# Mutating a minibinder against an FkbM methyltransferase domain protein

The target is a methyltransferase FkbM domain-containing protein from Nostocales.

Target sequence: MFHKYNYDLVRHPIADLAFMSYGINKVFDVGANVGQYAERQISLGYTGQIISFEPISSVFTELEKNARSYTKWKVLNCGLGNYDGEAVINISKSSEFSSLLKPTPFLNQMYPNSVSTVQEKIKIHKFDSLFNEYYQPGDKVFLKIDTEGYEKDVLAGAINSLEHISGLQLELSFKEHYQGELLFMNMVNFLLEKGFTLVALTPLYHNLKSGNILKADGIFWRL

Starting binder, 63 residues: MRAEKFETKKYMLYAAEQLDYVRVAAFDKKTNDLKLFDFGEEYLTKELSDIVNETLEKLKEME

Folding the sequences together gives this model.
Amino acid sequence: MFHKYNYDLVRHPIADLAFMSYGINKVFDVGANVGQYAERQISLGYTGQIISFEPISSVFTELEKNARSYTKWKVLNCGLGNYDGEAVINISKSSEFSSLLKPTPFLNQMYPNSVSTVQEKIKIHKFDSLFNEYYQPGDKVFLKIDTEGYEKDVLAGAINSLEHISGLQLELSFKEHYQGELLFMNMVNFLLEKGFTLVALTPLYHNLKSGNILKADGIFWRL
Amino acid sequence: MRAEKFETKKYMLYAAEQLDYVRVAAFDKKTNDLKLFDFGEEYLTKELSDIVNETLEKLKEME
């Protein structure tokens, strides 16, 4: 493998600039954590509406504080999935690893701070159940999903709304990090079958021993 | 902007034009390994299928 073809840290300008060229005016930020994705889009010049979802109460408190910096930024203390109701989320030593799915032994061994320590009861909704409250005809919608393995369940709850989504971003896994998560080929095939095209794929994490790509950030558009 | 999927017995290949290069992502269906191949700006005028064929030749060399 050769250094001249290795662009693991290659900048993807089209991914950074796509919101303006596609006219995105509404962003759904699922698994928002403390809002760092939304803050990045604002710093890059995004001026539309943002709706962020974060189920963990302590994390949501911080998200809510950060969201005050932008008047078009609404935040909701819930998770998204394939039903409306309640769920139990596994909270890891490092909150970035927290998930509705249990970490695999592989993830725990590679990142010991992924080990689950406590659980929290959270509200969960289908995206379809909330979408029409925030969607207006003519909106150009981008959907960002970062739910640590729960992406397939978020998408299952969004089936009726996907036709109104212009672009979508999620992490794609090449090895199971959370029990039952959908891997790269099946996730990409699903999105392609829904009319999306995979336009950007950026490596995020590598196996520290083999060098193999474990996760990549995927951006999909309706072209 | 161009992006297209290609398939062989062994691989799924996703070719996408970026601002100044073309990226081909080759996914090995048996191992779940992903390899990335970036082709400089001189490839922006080439058909994606031709770039994918070059990628397949590079993959054979790596065997």

All structures and binding effects here are computed rather than measured, so they may be mistaken.

## M12N

Each variant is compared with the reference, the best design so far, which for now is the starting binder. Binder M12, on the second strand, just grazes the target's M185. Might the M12N variant be expected to bind more poorly?

Yes, far poorer binding is expected, and the variant cannot be placed reliably on the target. Asparagine is shorter and more polar than methionine and less at home in a strand. So light a contact hardly explains the loss, and the binder's own fold may be suffering.

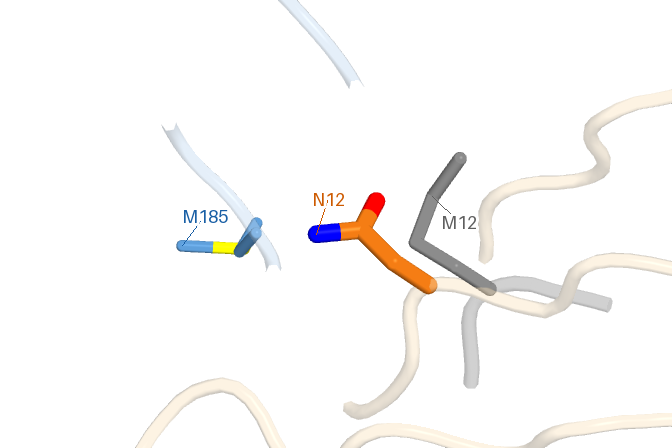
M12N beside target M185, with the old side chain gray, the new one orange and target residues blue. These views use one predicted model apiece and draw its polar contacts as dashes; the discussion ignores those that don't recur across predictions.

## F27L

Binder F27, on the third strand, rests against target F174, F184 and M185. Is the F27L variant predicted to bind more tightly than the reference?

No, predicted binding is weaker. Leucine reaches the same residues, but a broad, flat ring probably covers this aromatic patch better than a smaller aliphatic group does. F27 stays.

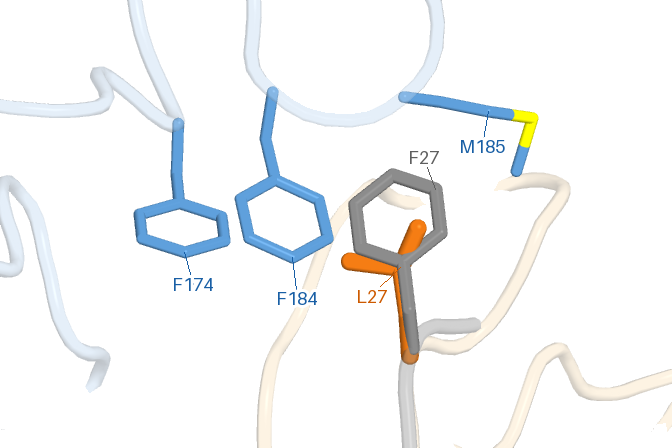
F27L with target F174, F184 and M185.

## L34I

On the fourth strand, binder L34 lies against target F174, L201 and I213. With L34I, is modelled binding tightened or loosened?

Tightened, by the look of it. Isoleucine keeps those partners and also reaches target F184. The two side chains are isomers, so the gain likely comes from shape: branching nearer the backbone may fit this hydrophobic surface better, and it generally suits strands. The L34I variant becomes the reference.

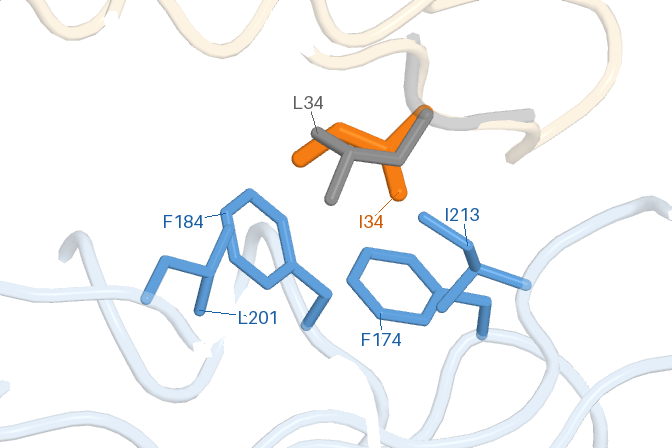
L34I with target F174, F184, L201 and I213.

## L19N

Binder L19 sits in a loop and brushes target I14. If it becomes asparagine, should the binder hold on more firmly in the model?

No, less firmly. Asparagine makes glancing contact with target I14 and now L17 too, but a polar amide has little to offer these greasy side chains, which may explain the decline. Leucine is kept.

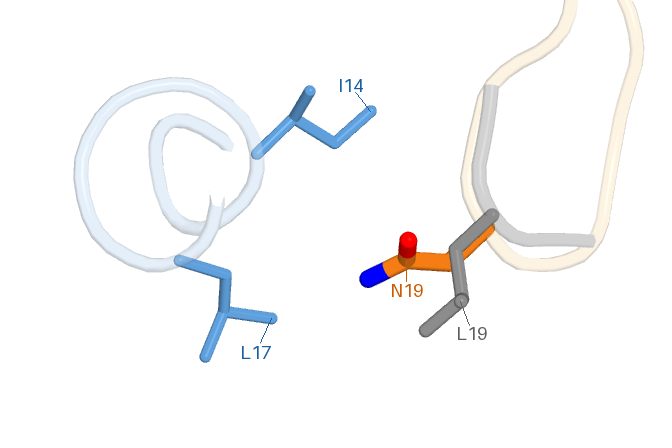
L19N near target I14 and L17.

## Q18S

In the same loop, binder Q18 forms a hydrogen bond to the backbone of target V199. Should Q18S go forward into further affinity optimization?

No, it is predicted to undermine binding. Serine settles against target I14, and the hydrogen bond disappears. Its hydroxyl is presumably held too close to the binder's backbone to span the gap that glutamine bridges.

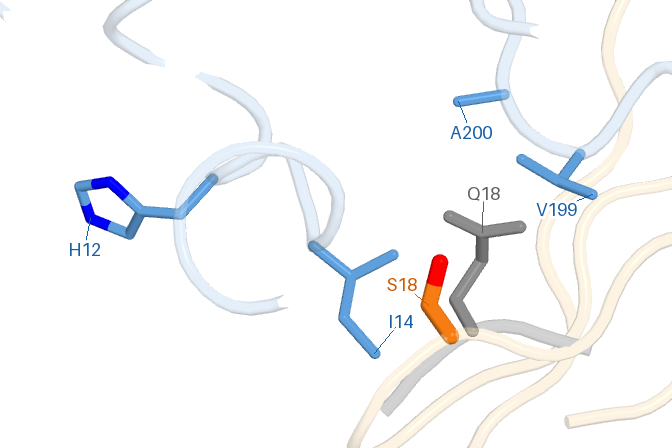
Q18S with target H12, I14, V199 and A200.

## A16V

Binder A16, on the second strand, nestles against target V199. Does A16V make a better, worse or equivalent binder in the prediction?

A worse one. Valine meets the same V199 and finds no new partner. Its extra methyl groups may crowd a spot where the two proteins already lie close, so alanine remains.

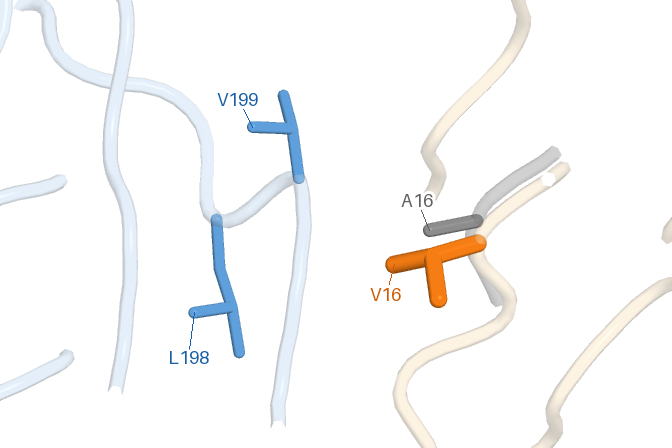
A16V beside target L198 and V199.

## N32R

Binder N32, on the fourth strand, makes only faint contact with target F174 and L183. Might N32R be expected to weaken binding?

Yes, a large loss is expected, and no dependable bound arrangement emerges. A long, charged arginine may fit badly beside these nonpolar residues, or asparagine may support the local backbone shape. The faint contacts cannot settle which.

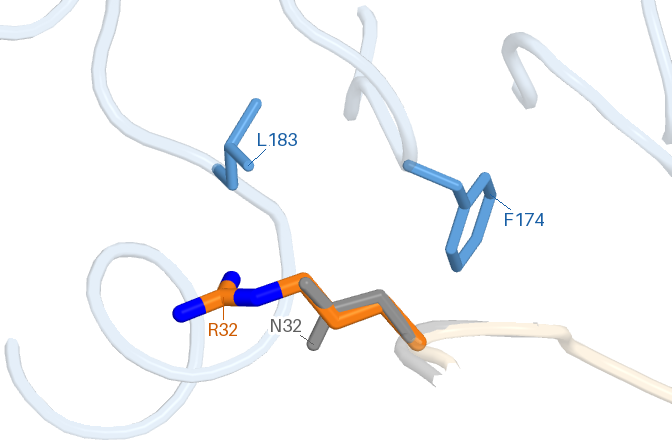
N32R, laid onto the reference's pose, near target F174 and L183.

## L36F

Farther along that strand, binder L36 leans on target P203 and I213. Does the L36F variant bind more tightly than the reference in the model?

No, predicted binding is essentially unchanged. The ring keeps both partners and adds target L201, so there seems to be room for bulk here but little reward for it. The reference retains leucine.

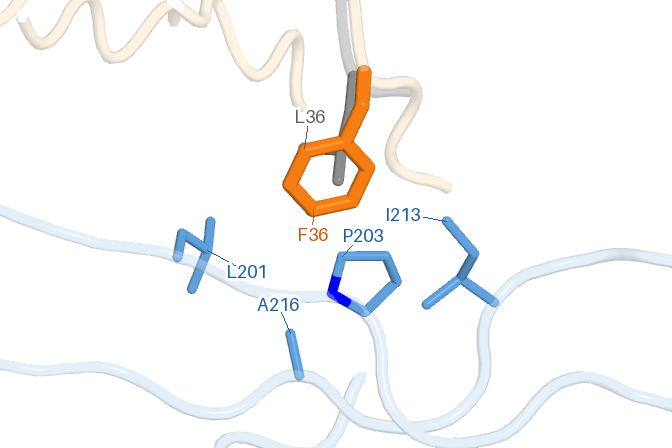
L36F with target L201, P203, I213 and A216.

## Q18K

Q18K places lysine where the binder's glutamine hydrogen-bonds to the target's V199 backbone. Is predicted binding tightened or loosened?

Greatly loosened, it appears, with the binder's position on the target left uncertain. Lysine has the length that serine lacks, but it replaces a neutral amide with a charge that is costly to shield from water. Together, the two variants suggest that both glutamine's reach and its chemistry matter, and Q18 stays.

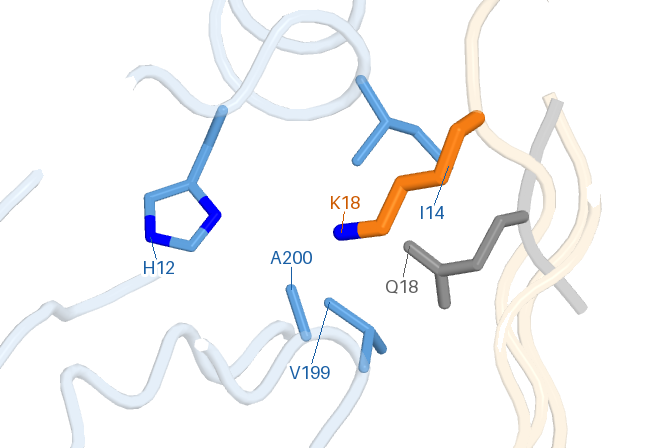
Q18K with target H12, I14, V199 and A200.

## Y14F

Binder Y14, on the second strand, sits against target F184, V188 and L198. With phenylalanine in its place, would the modelled grip be firmer?

Yes, firmer. The ring keeps the same neighbors, and only the hydroxyl is gone. Those neighbors are all nonpolar, so the mutation probably spares the cost of burying a polar group without a good partner. Y14F joins L34I in the new reference.

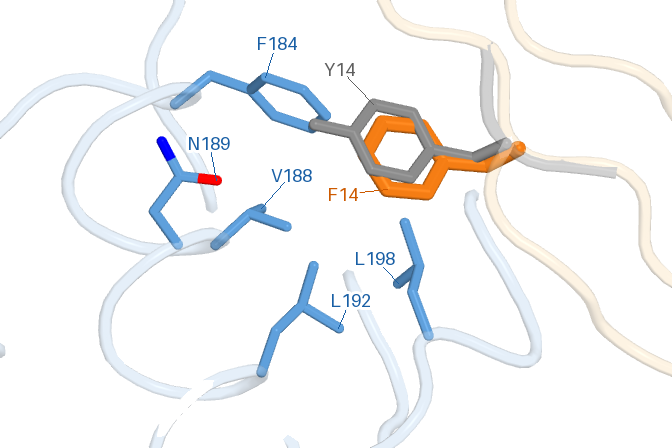
Y14F with target F184, V188, N189, L192 and L198.

## E17L

Binder E17, also on the second strand, has no lasting contact with the target. Should E17L be carried forward for its predicted effect on affinity?

No, it seems to undermine binding severely. Leucine makes no lasting contact either, yet the binder shifts on the target. Direct contacts do not explain this; perhaps glutamate helps organize the binder just before the loop that carries Q18.

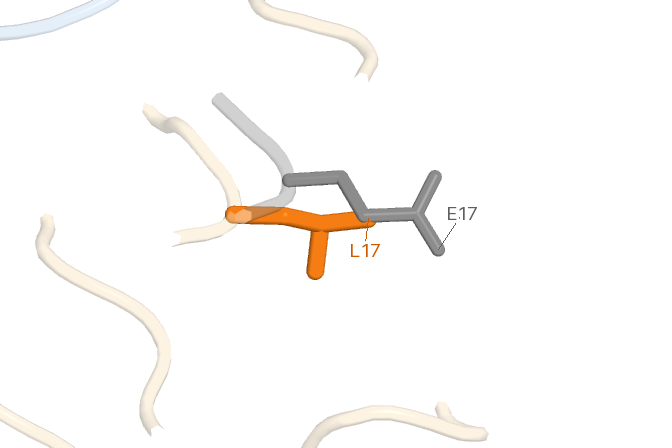
E17L, with no target residue close enough to be drawn.

## R23Q

On the third strand, binder R23 hydrogen-bonds to the backbone of target L201. How does R23Q fare in the prediction: better, worse or equivalent?

Equivalent. Glutamine preserves the hydrogen bond, which suggests that arginine's charge is dispensable. Elsewhere, binder Q18 picks up target I14 and binder L36 picks up target L201, while binder K29 loses target M185. With no net benefit, the reference keeps R23.

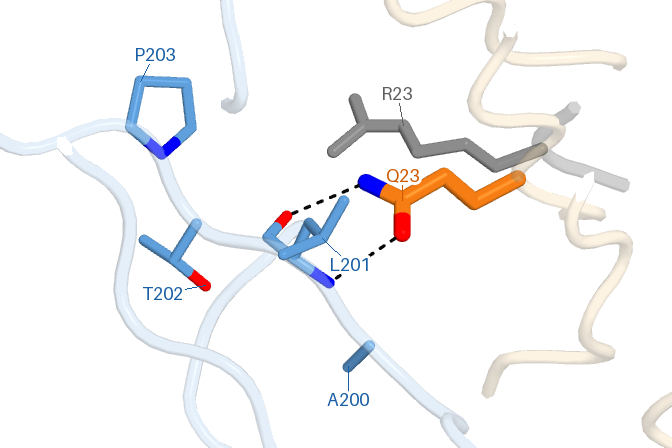
R23Q with target A200, L201, T202 and P203.

## L36M

L36M puts a flexible methionine where the binder's leucine meets target P203 and I213. Might this variant be expected to bind more poorly?

No, predicted binding is similar. Like phenylalanine, methionine holds both contacts and extends to target L201, and binder Y21 also comes to rest on target R11. The site appears tolerant of different hydrophobic shapes, and the mutation is not adopted.

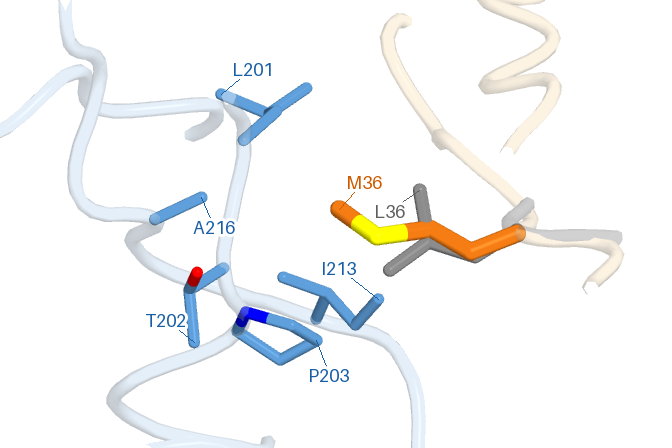
L36M with target L201, T202, P203, I213 and A216.

## N32I

N32I brings a hydrophobic side chain to the binder position that skims target F174 and L183. Is this variant predicted to bind more tightly than the reference?

No, it is predicted to bind far more weakly, and it finds no trustworthy position on the target. Charge alone therefore cannot account for the losses at this site. Both arginine and isoleucine may be too bulky, or may disturb a backbone shape that asparagine permits. N32 stays.

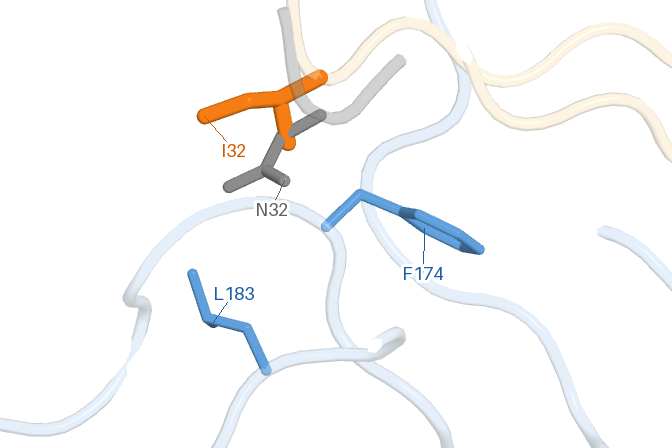
N32I, laid onto the reference's pose, near target F174 and L183.

## A16G

A16G removes the binder methyl group that rests on target V199. Does that tighten or loosen computed binding?

It appears to loosen it. Glycine retains only a trace of the contact and may also make the strand floppier. Since valine is also worse, alanine looks like the best fit of the three and is kept.

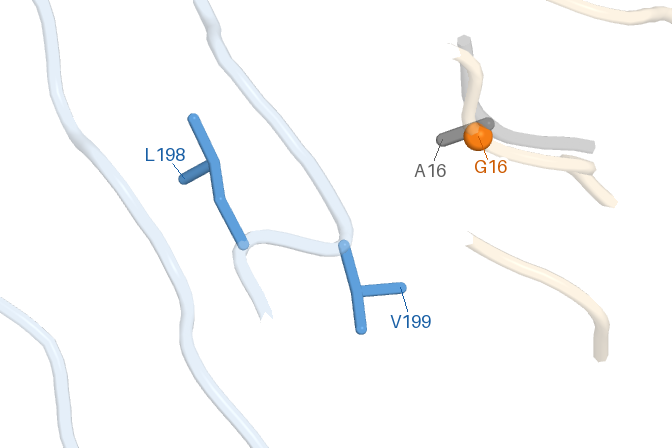
A16G beside target L198 and V199.

## L36F alongside Y14F

The reference now carries Y14F, and its L36 still touches target P203 and I213. In this background, would L36F give a firmer predicted hold?

No, about as firm as before. Phenylalanine again adds target L201, and binder L19 now lies against target L17. Once more, extra contacts bring no clear gain, so leucine remains.

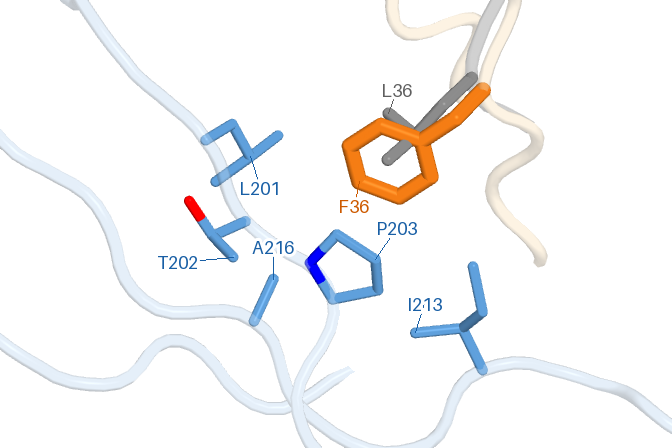
L36F with target L201, T202, P203, I213 and A216.

## What this target wants from a binder

The best design overall carries L34I and Y14F. Its interface is confidently modelled, and it is predicted to bind far better than the starting binder.

Final binder: MRAEKFETKKYMLFAAEQLDYVRVAAFDKKTNDIKLFDFGEEYLTKELSDIVNETLEKLKEME

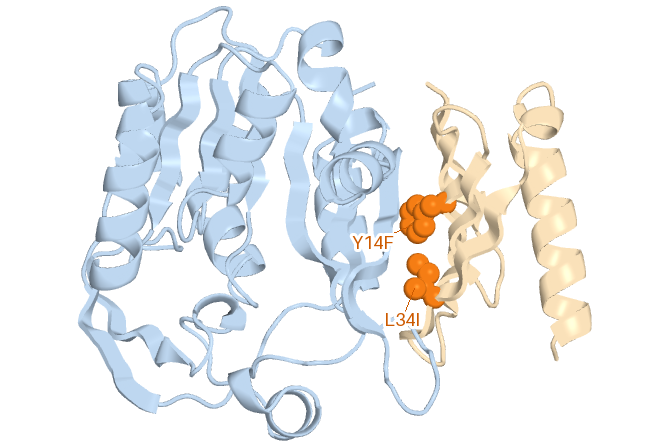
The final complex, with the target pale blue, the binder pale orange and the side chains that differ from the start as orange spheres.

The predictions favor well-fitted hydrophobic side chains on the binder's strands, converging on target F184. They prefer phenylalanine over tyrosine at binder position 14, against target F184, V188 and L198, and phenylalanine over leucine at 27, against target F174, F184 and M185. Isoleucine is favored at 34, where in the final model it meets target F174, F184 and I213. Position 16 does best with alanine against target V199, whereas 36 accepts leucine, methionine or phenylalanine beside target P203 and I213.

Hydrogen bonds to the target's backbone accompany this packing. Glutamine is favored at binder position 18 for reaching target V199, and either arginine or glutamine serves at 23 for target L201. Binder D33 also hydrogen-bonds to target N212, though no variant tests it.

The predictions argue against trading binder M12 or L19 for asparagine, putting serine or lysine at 18, and making position 16 larger or smaller. They also favor leaving binder E17 and N32 alone: a residue that hardly meets the target can still matter greatly to the modelled complex.